How does a binder grip a surface crowded with negative charge? This site, on an ABM domain-containing protein from Haladaptatus, mixes glutamates and aspartates with small nonpolar patches across helices, strands and a loop. Covering those patches displaces water from nearby charged and polar groups, which then need suitable partners. The binder here is a nanobody (VHH). None of these designs has been made or assayed, so every structure and outcome is a computed prediction.

Target sequence: MSEVVLVRQQLRPRKTEKLREWCAELEAREDEVMETLDNERVFTEARFLRSSEDGDFLFTFMEADDIEATKEAVEASEFDIDDDHAEVMDDVLVSGSTELLTPLDYFSNSARM

Starting nanobody: EVQLVESGGGLVQAGGSLGLSCSASGLTSDFTESGWYRQAPGKQREFVARIDYMSYKIYADTVKGRFTISRDNAKNTVYLQMNSLKPEDTAVYYCSSQPNGRSEYWGQGTLVTVSS

Residues are numbered sequentially along each chain, without an antibody numbering scheme. Each round mutates the best design so far.

## Round 1: Positions 50 and 51

What happens when the binder's CDR2 takes R50→N and I51→L?

The pair is predicted to diminish binding and is dropped. R50 forms a salt bridge with the target's D90, whereas the shorter, neutral asparagine finds no lasting partner. Leucine only grazes the target's E75, against which isoleucine rests. The binder's E33 and S55 also lose hydrogen bonds to the target backbone. Either mutation could be responsible.

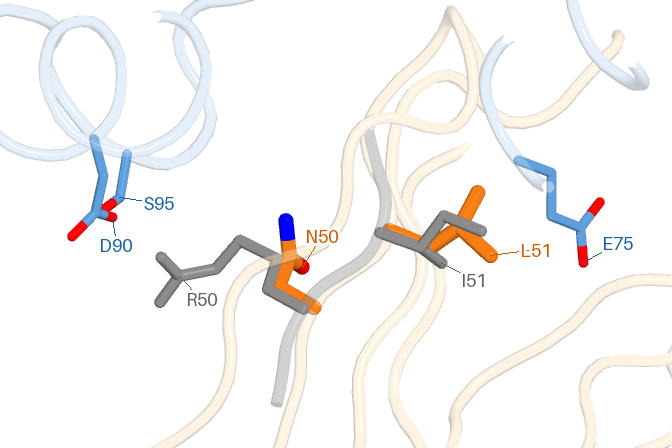
R50→N and I51→L are shown with old side chains in gray, new ones in orange, and target residues E75, D90 and S95 in blue. Here and below, any dashes link polar atoms that lie close in one sampled model; a bond that most other predictions lack is treated as absent in the text.

## Round 2: Positions 55 and 98

How does the binder respond to S55→R in CDR2 with Q98→H in CDR3?

Predicted binding is about the same, so the starting design stays. Arginine trades serine's hydrogen bond to the target's K71 backbone for salt bridges with E68 and E75. Histidine still lies against the target's G96 but lacks glutamine's hydrogen bond to it. Gains and losses may cancel.

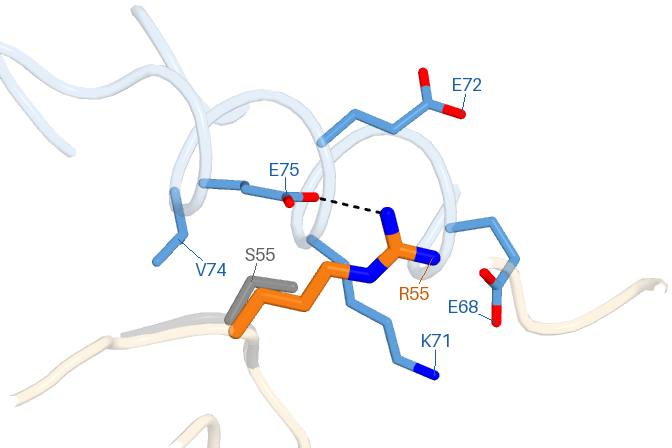
S55→R is shown among target residues E68, K71, V74 and E75.

## Round 3: Position 100

What does N100→R do in the binder's CDR3?

It is predicted to diminish binding, and asparagine is retained. Both side chains touch the target's L100, but only asparagine hydrogen-bonds to its backbone. Extra positive charge apparently cannot replace that bond, even on an acidic target.

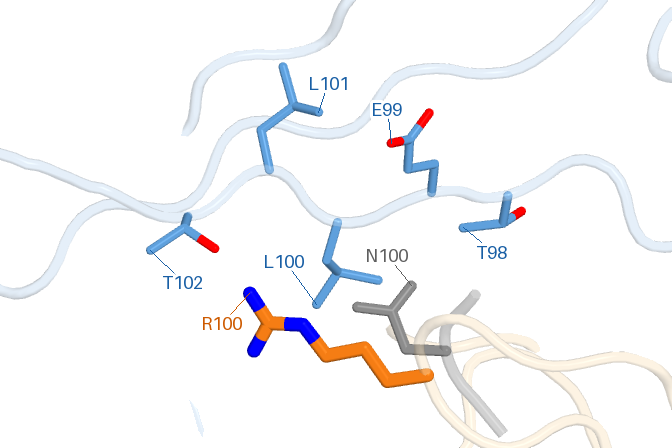
N100→R appears beside target residues T98, E99 and L100.

## Round 4: Positions 33 and 55

What follows from pairing E33→N in CDR1 with S55→K in CDR2?

Together they are predicted to diminish binding greatly, and neither is kept. Beforehand, E33 and S55 hydrogen-bond to the target backbone at G96 and K71, respectively. The mutant cannot be placed reliably on the target, so there are no new contacts to explain the result.

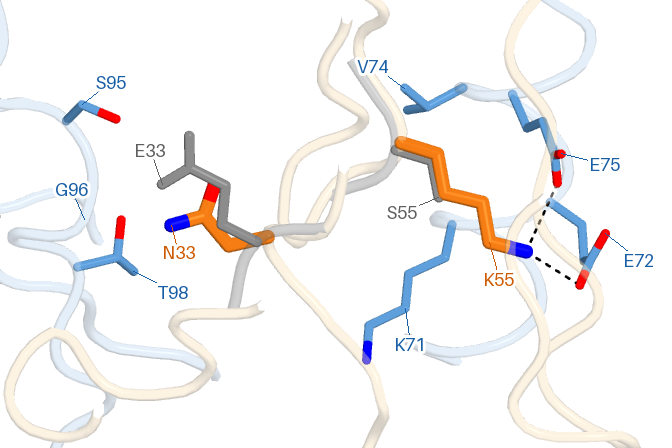
S55→K and E33→N are drawn with target residues including K71, E75, G96 and T98.

## Round 5: Positions 32 and 58

What if T32→S and I58→V each trim a carbon from the binder?

The trimming is predicted to diminish binding and is not carried forward. In CDR1, serine keeps threonine's contact with the target's T98 but loses L100. In CDR2, valine meets the target's A86 and D90 instead of E87 and D90. The binder's I51 also comes away from the target's E75. Looser packing is a plausible cause.

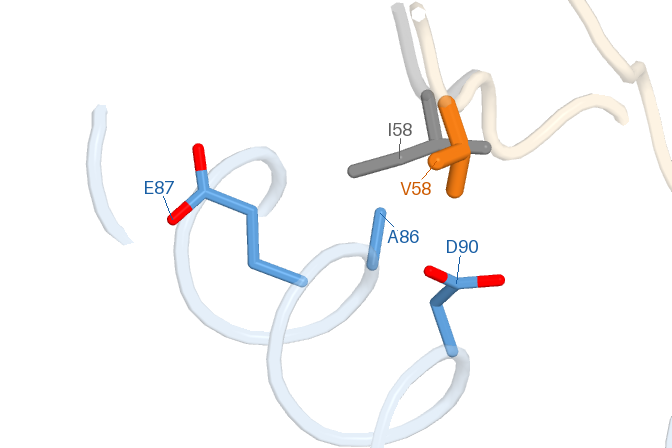
I58→V is shown near target residues A86, E87 and D90.

## Round 6: Position 51

How does the polar mutation I51→N fare in CDR2?

It is predicted to diminish binding sharply, so isoleucine stays. Asparagine hydrogen-bonds to the target's E75, where isoleucine simply packs, and the binder's K57 gains a salt bridge there. However, the binder's S55 loses its hold on the target's K71, and I58 loses the target's E87. Isoleucine may support a CDR2 shape that matters more than the added polar bonds.

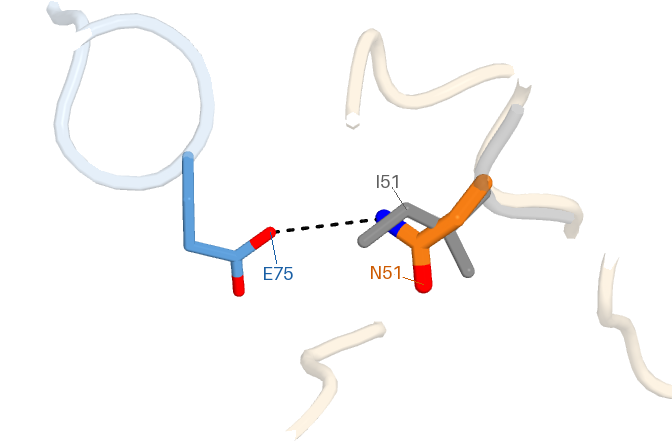
I51→N is drawn next to the target's E75.

## Round 7: Position 57

What comes of reversing a CDR2 charge with K57→E?

The reversal is predicted to diminish binding greatly and is discarded. Lysine donates a hydrogen bond to the backbone of the target's E75. Glutamate cannot do so, and it brings its own negative charge close to that acidic residue, probably adding repulsion.

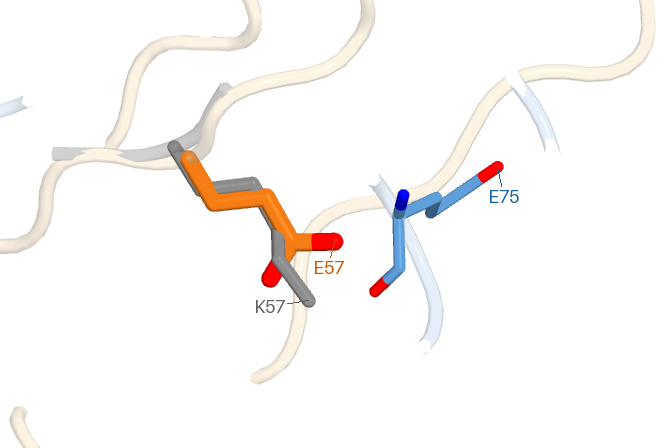
K57→E appears alongside the target's E75.

## Round 8: Positions 50 and 98

What is the effect of R50→K and Q98→Y in the binder?

This pair is predicted to boost binding, and both mutations enter the best design so far. Lysine preserves the salt bridge to the target's D90 and also packs against that residue. Tyrosine rests on the target's G96 without glutamine's hydrogen bond, while the binder's I58 gains contact with the target's A86. A flat ring may suit glycine's exposed backbone, but neither mutation can be credited alone.

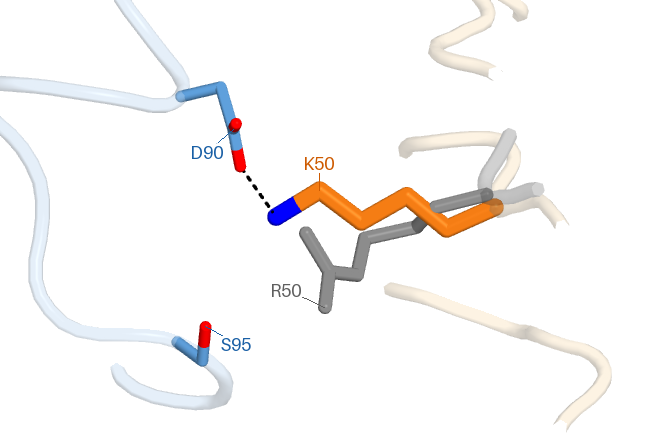
R50→K is shown with target residues D90 and S95.

## Round 9: Position 58

What does the binder mutation I58→V do by itself?

It leaves predicted binding essentially unchanged and is not adopted. Valine keeps the target's A86 and D90 within reach while giving up E87, a contact that seems dispensable. This casts suspicion on T32→S in round 5, although the surrounding design now differs.

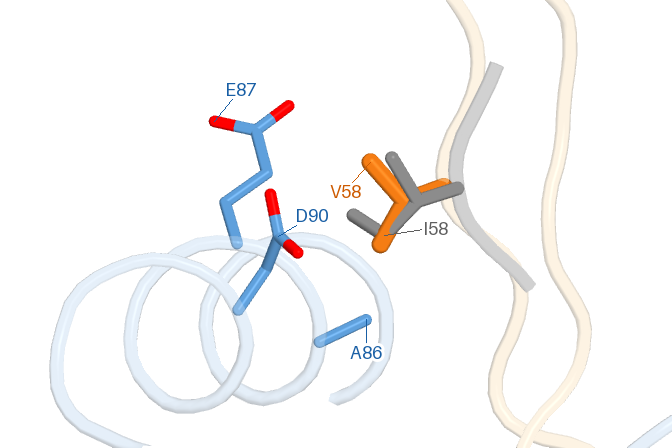
I58→V appears opposite target residues A86, E87 and D90.

## Round 10: Position 54

How does CDR2 respond to M54→N?

The mutation is predicted to diminish binding severely, and methionine remains. M54 lies against the target's M62, T70 and K71; with asparagine, no dependable bound arrangement emerges. A short polar amide is probably a poor substitute for a long, flexible nonpolar chain on this patch.

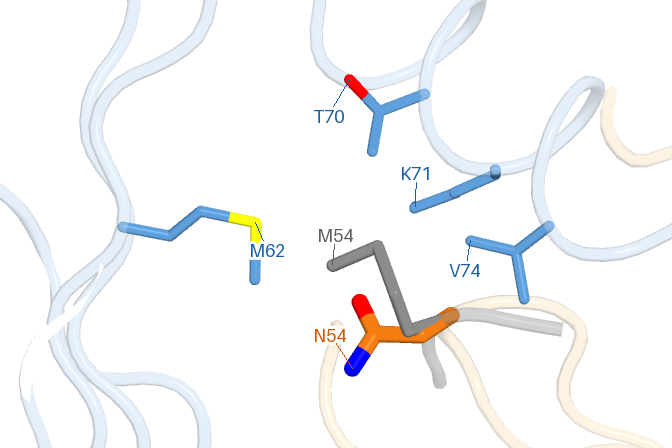
M54→N is overlaid on the earlier design's pose, with target residues M62, T70, K71 and V74.

## Round 11: Position 33

What happens when E33→D shortens an acidic side chain in CDR1?

Predicted binding holds roughly steady, and glutamate is kept. Its hydrogen bond to the target's G96 backbone gives way to one from aspartate to the target's T98. Either acid seems able to find a partner on this loop.

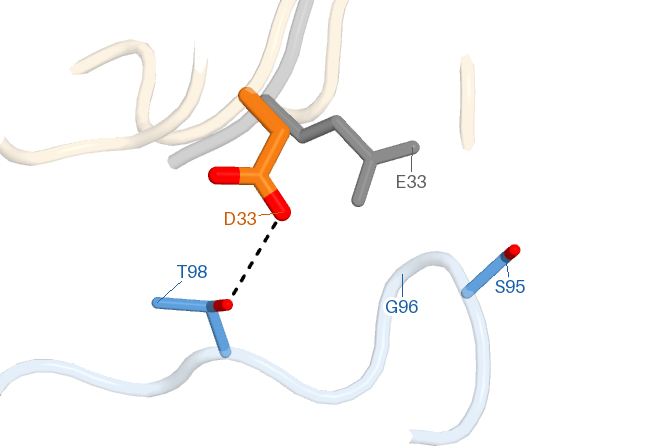
E33→D is drawn beside target residues S95, G96 and T98.

## Round 12: Positions 33 and 54

What do E33→L and M54→V do to the binder?

They are predicted to diminish binding greatly, so both are dropped. Leucine's side chain cannot reproduce the hydrogen bond to the target's G96, and valine may be too short to reach the target's M62 and T70 as methionine does. These remain inferences, because the mutant's placement is uncertain and the mutations come together.

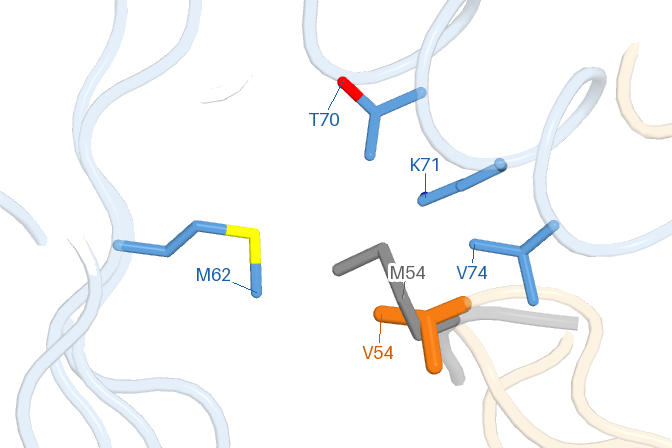
M54→V is superimposed on the earlier design's pose, near target residues M62, T70, K71 and V74.

## Round 13: Positions 58 and 100

Where does combining I58→V with N100→Q leave the binder?

Predicted binding is about level, and neither mutation is taken up. Valine again touches the target's A86 and D90 without E87. Glutamine preserves asparagine's hydrogen bond to the target's L100 backbone and also reaches E99. Set beside round 3, this suggests that the amide matters more than its exact reach.

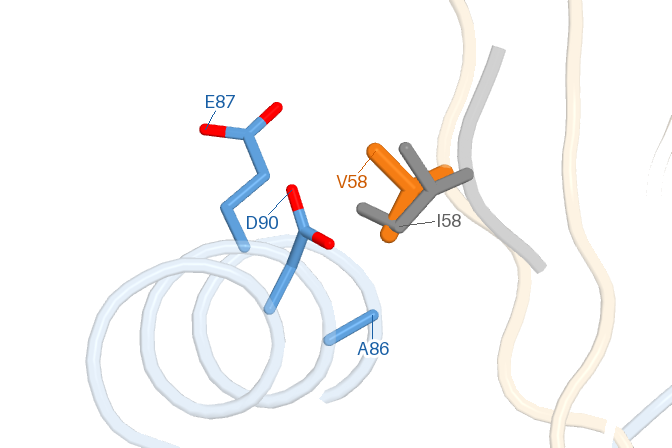
I58→V is pictured with the target's A86, E87 and D90.

## Round 14: Positions 57 and 98

How do K57→L in CDR2 and Y98→D in CDR3 play out?

The combination is predicted to diminish binding steeply and is set aside. Leucine still touches the target's E75 but loses lysine's backbone hydrogen bond. Aspartate stays against the target's G96, though it adds negative charge facing an acidic protein. The binder's N73 also loses its hydrogen bond to the target's E68. Both mutations may contribute.

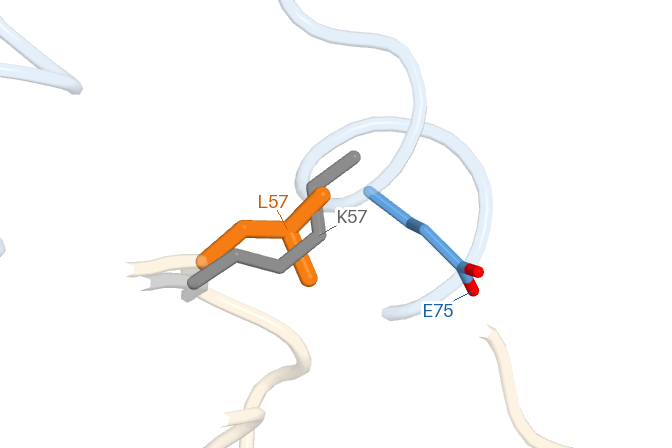
K57→L is shown beside the target's E75.

## Round 15: Position 55

What if S55→G removes a CDR2 side chain altogether?

Glycine is predicted to boost binding and joins the best design so far. At this stage serine packs against the target's K71 and E75, which glycine scarcely brushes. Elsewhere, the binder's K50 gains a hydrogen bond to the target's S95, and the binder's Y53 shifts from the target's V7 and T98 to K71 and L100. Glycine's backbone freedom may let its neighbors settle more favorably.

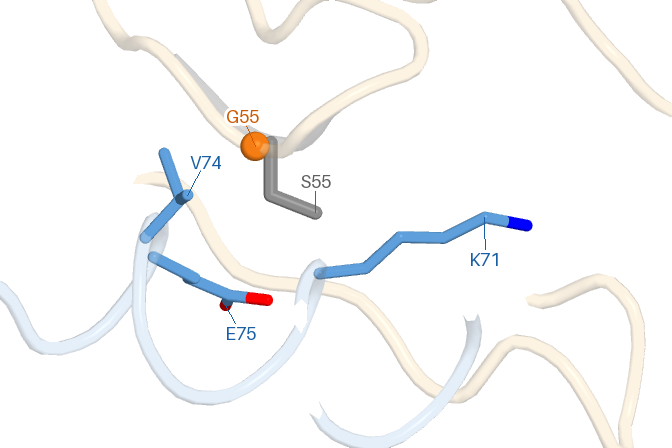
S55→G is drawn with target residues K71, V74 and E75.

## Round 16: Positions 30 and 50

What results from the charge-preserving binder mutations D30→E and K50→R?

They make no clear difference to predicted binding and are left out. Like aspartate, glutamate touches the target's L100. It also forms a salt bridge with the target's K71 but approaches E68, so attraction and repulsion may offset each other. Arginine keeps the salt bridge to the target's D90 while losing the hydrogen bond to S95.

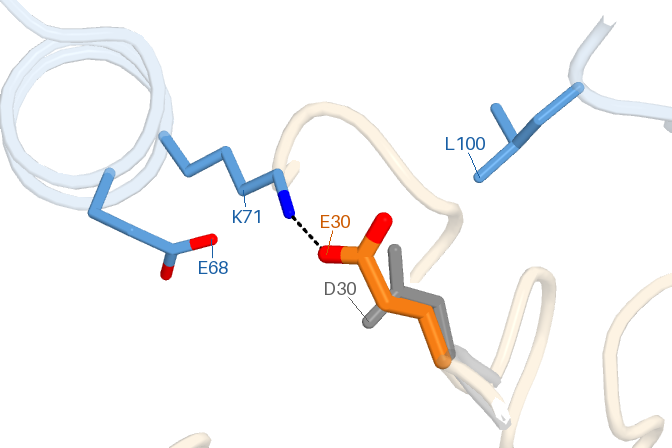
D30→E appears among target residues E68, K71 and L100.

## Round 17: Positions 30 and 58

How does the binder fare when D30→E accompanies I58→V?

Predicted binding is much the same, so neither is kept. Glutamate again holds the target's L100 while meeting both K71 and the like-charged E68, and valine gives up the target's E87. A new hydrogen bond from the binder's T32 to the target's T98 backbone brings no evident net benefit.

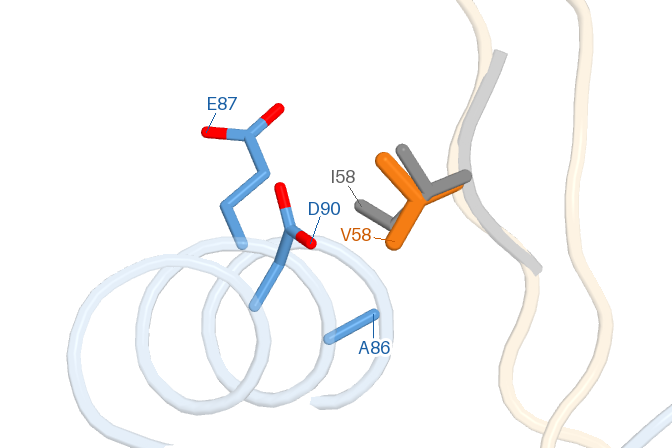
I58→V is shown facing target residues A86, E87 and D90.

## Round 18: Positions 53 and 57

What happens with Y53→H and K57→S together in CDR2?

They are predicted to diminish binding greatly, and both are discarded. Histidine offers a smaller, more polar ring where tyrosine lies against the target's K71 and L100. Serine probably lacks lysine's reach to the target's E75 backbone. The modelled complex is too uncertain to show which change matters.

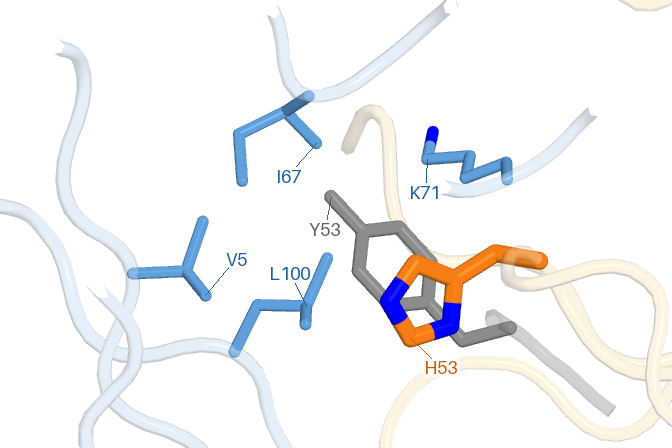
Y53→H is laid over the earlier design's pose, with target residues V5, I67, K71 and L100.

## What this target wants

The best design overall comes from round 15 and carries R50→K, S55→G and Q98→Y. Its interface is modelled with confidence, and it is predicted to bind better than the starting nanobody.

Final nanobody: EVQLVESGGGLVQAGGSLGLSCSASGLTSDFTESGWYRQAPGKQREFVAKIDYMGYKIYADTVKGRFTISRDNAKNTVYLQMNSLKPEDTAVYYCSSYPNGRSEYWGQGTLVTVSS

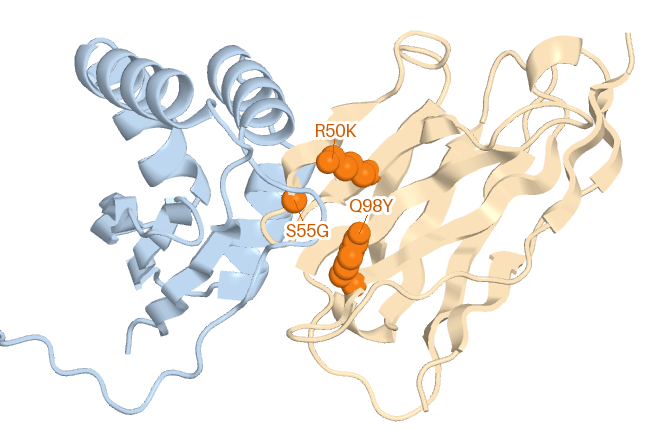
The whole final complex shows the target in pale blue, the binder in pale orange, and side chains that differ from the start as orange spheres.

The predictions favor an interface carried largely by the binder's CDR2. They call for nonpolar isoleucine at 51, long and flexible methionine at 54, glycine at 55, and lysine at 57 to reach the target's E75 backbone. Binder position 50 appears to suit either lysine or arginine opposite the target's D90, and position 58 accepts isoleucine or valine. The binder's Y53 and Y56 supply aromatic packing, although Y53 is never mutated alone and Y56 is never varied.

Along the target's loop, the favored binder has threonine at 32, an acid at 33 and a hydrogen-bonding amide at 100. It also has tyrosine at 98, whose predicted benefit is seen only together with K50.

The predictions argue against short polar replacements at binder positions 51 and 54, negative charge at 57, and arginine at 100. Despite this site's acidity, extra salt bridges bring no dependable predicted gain, and the favored designs keep their nonpolar packing and the hydrogen bonds from binder positions 57 and 100 to the target backbone.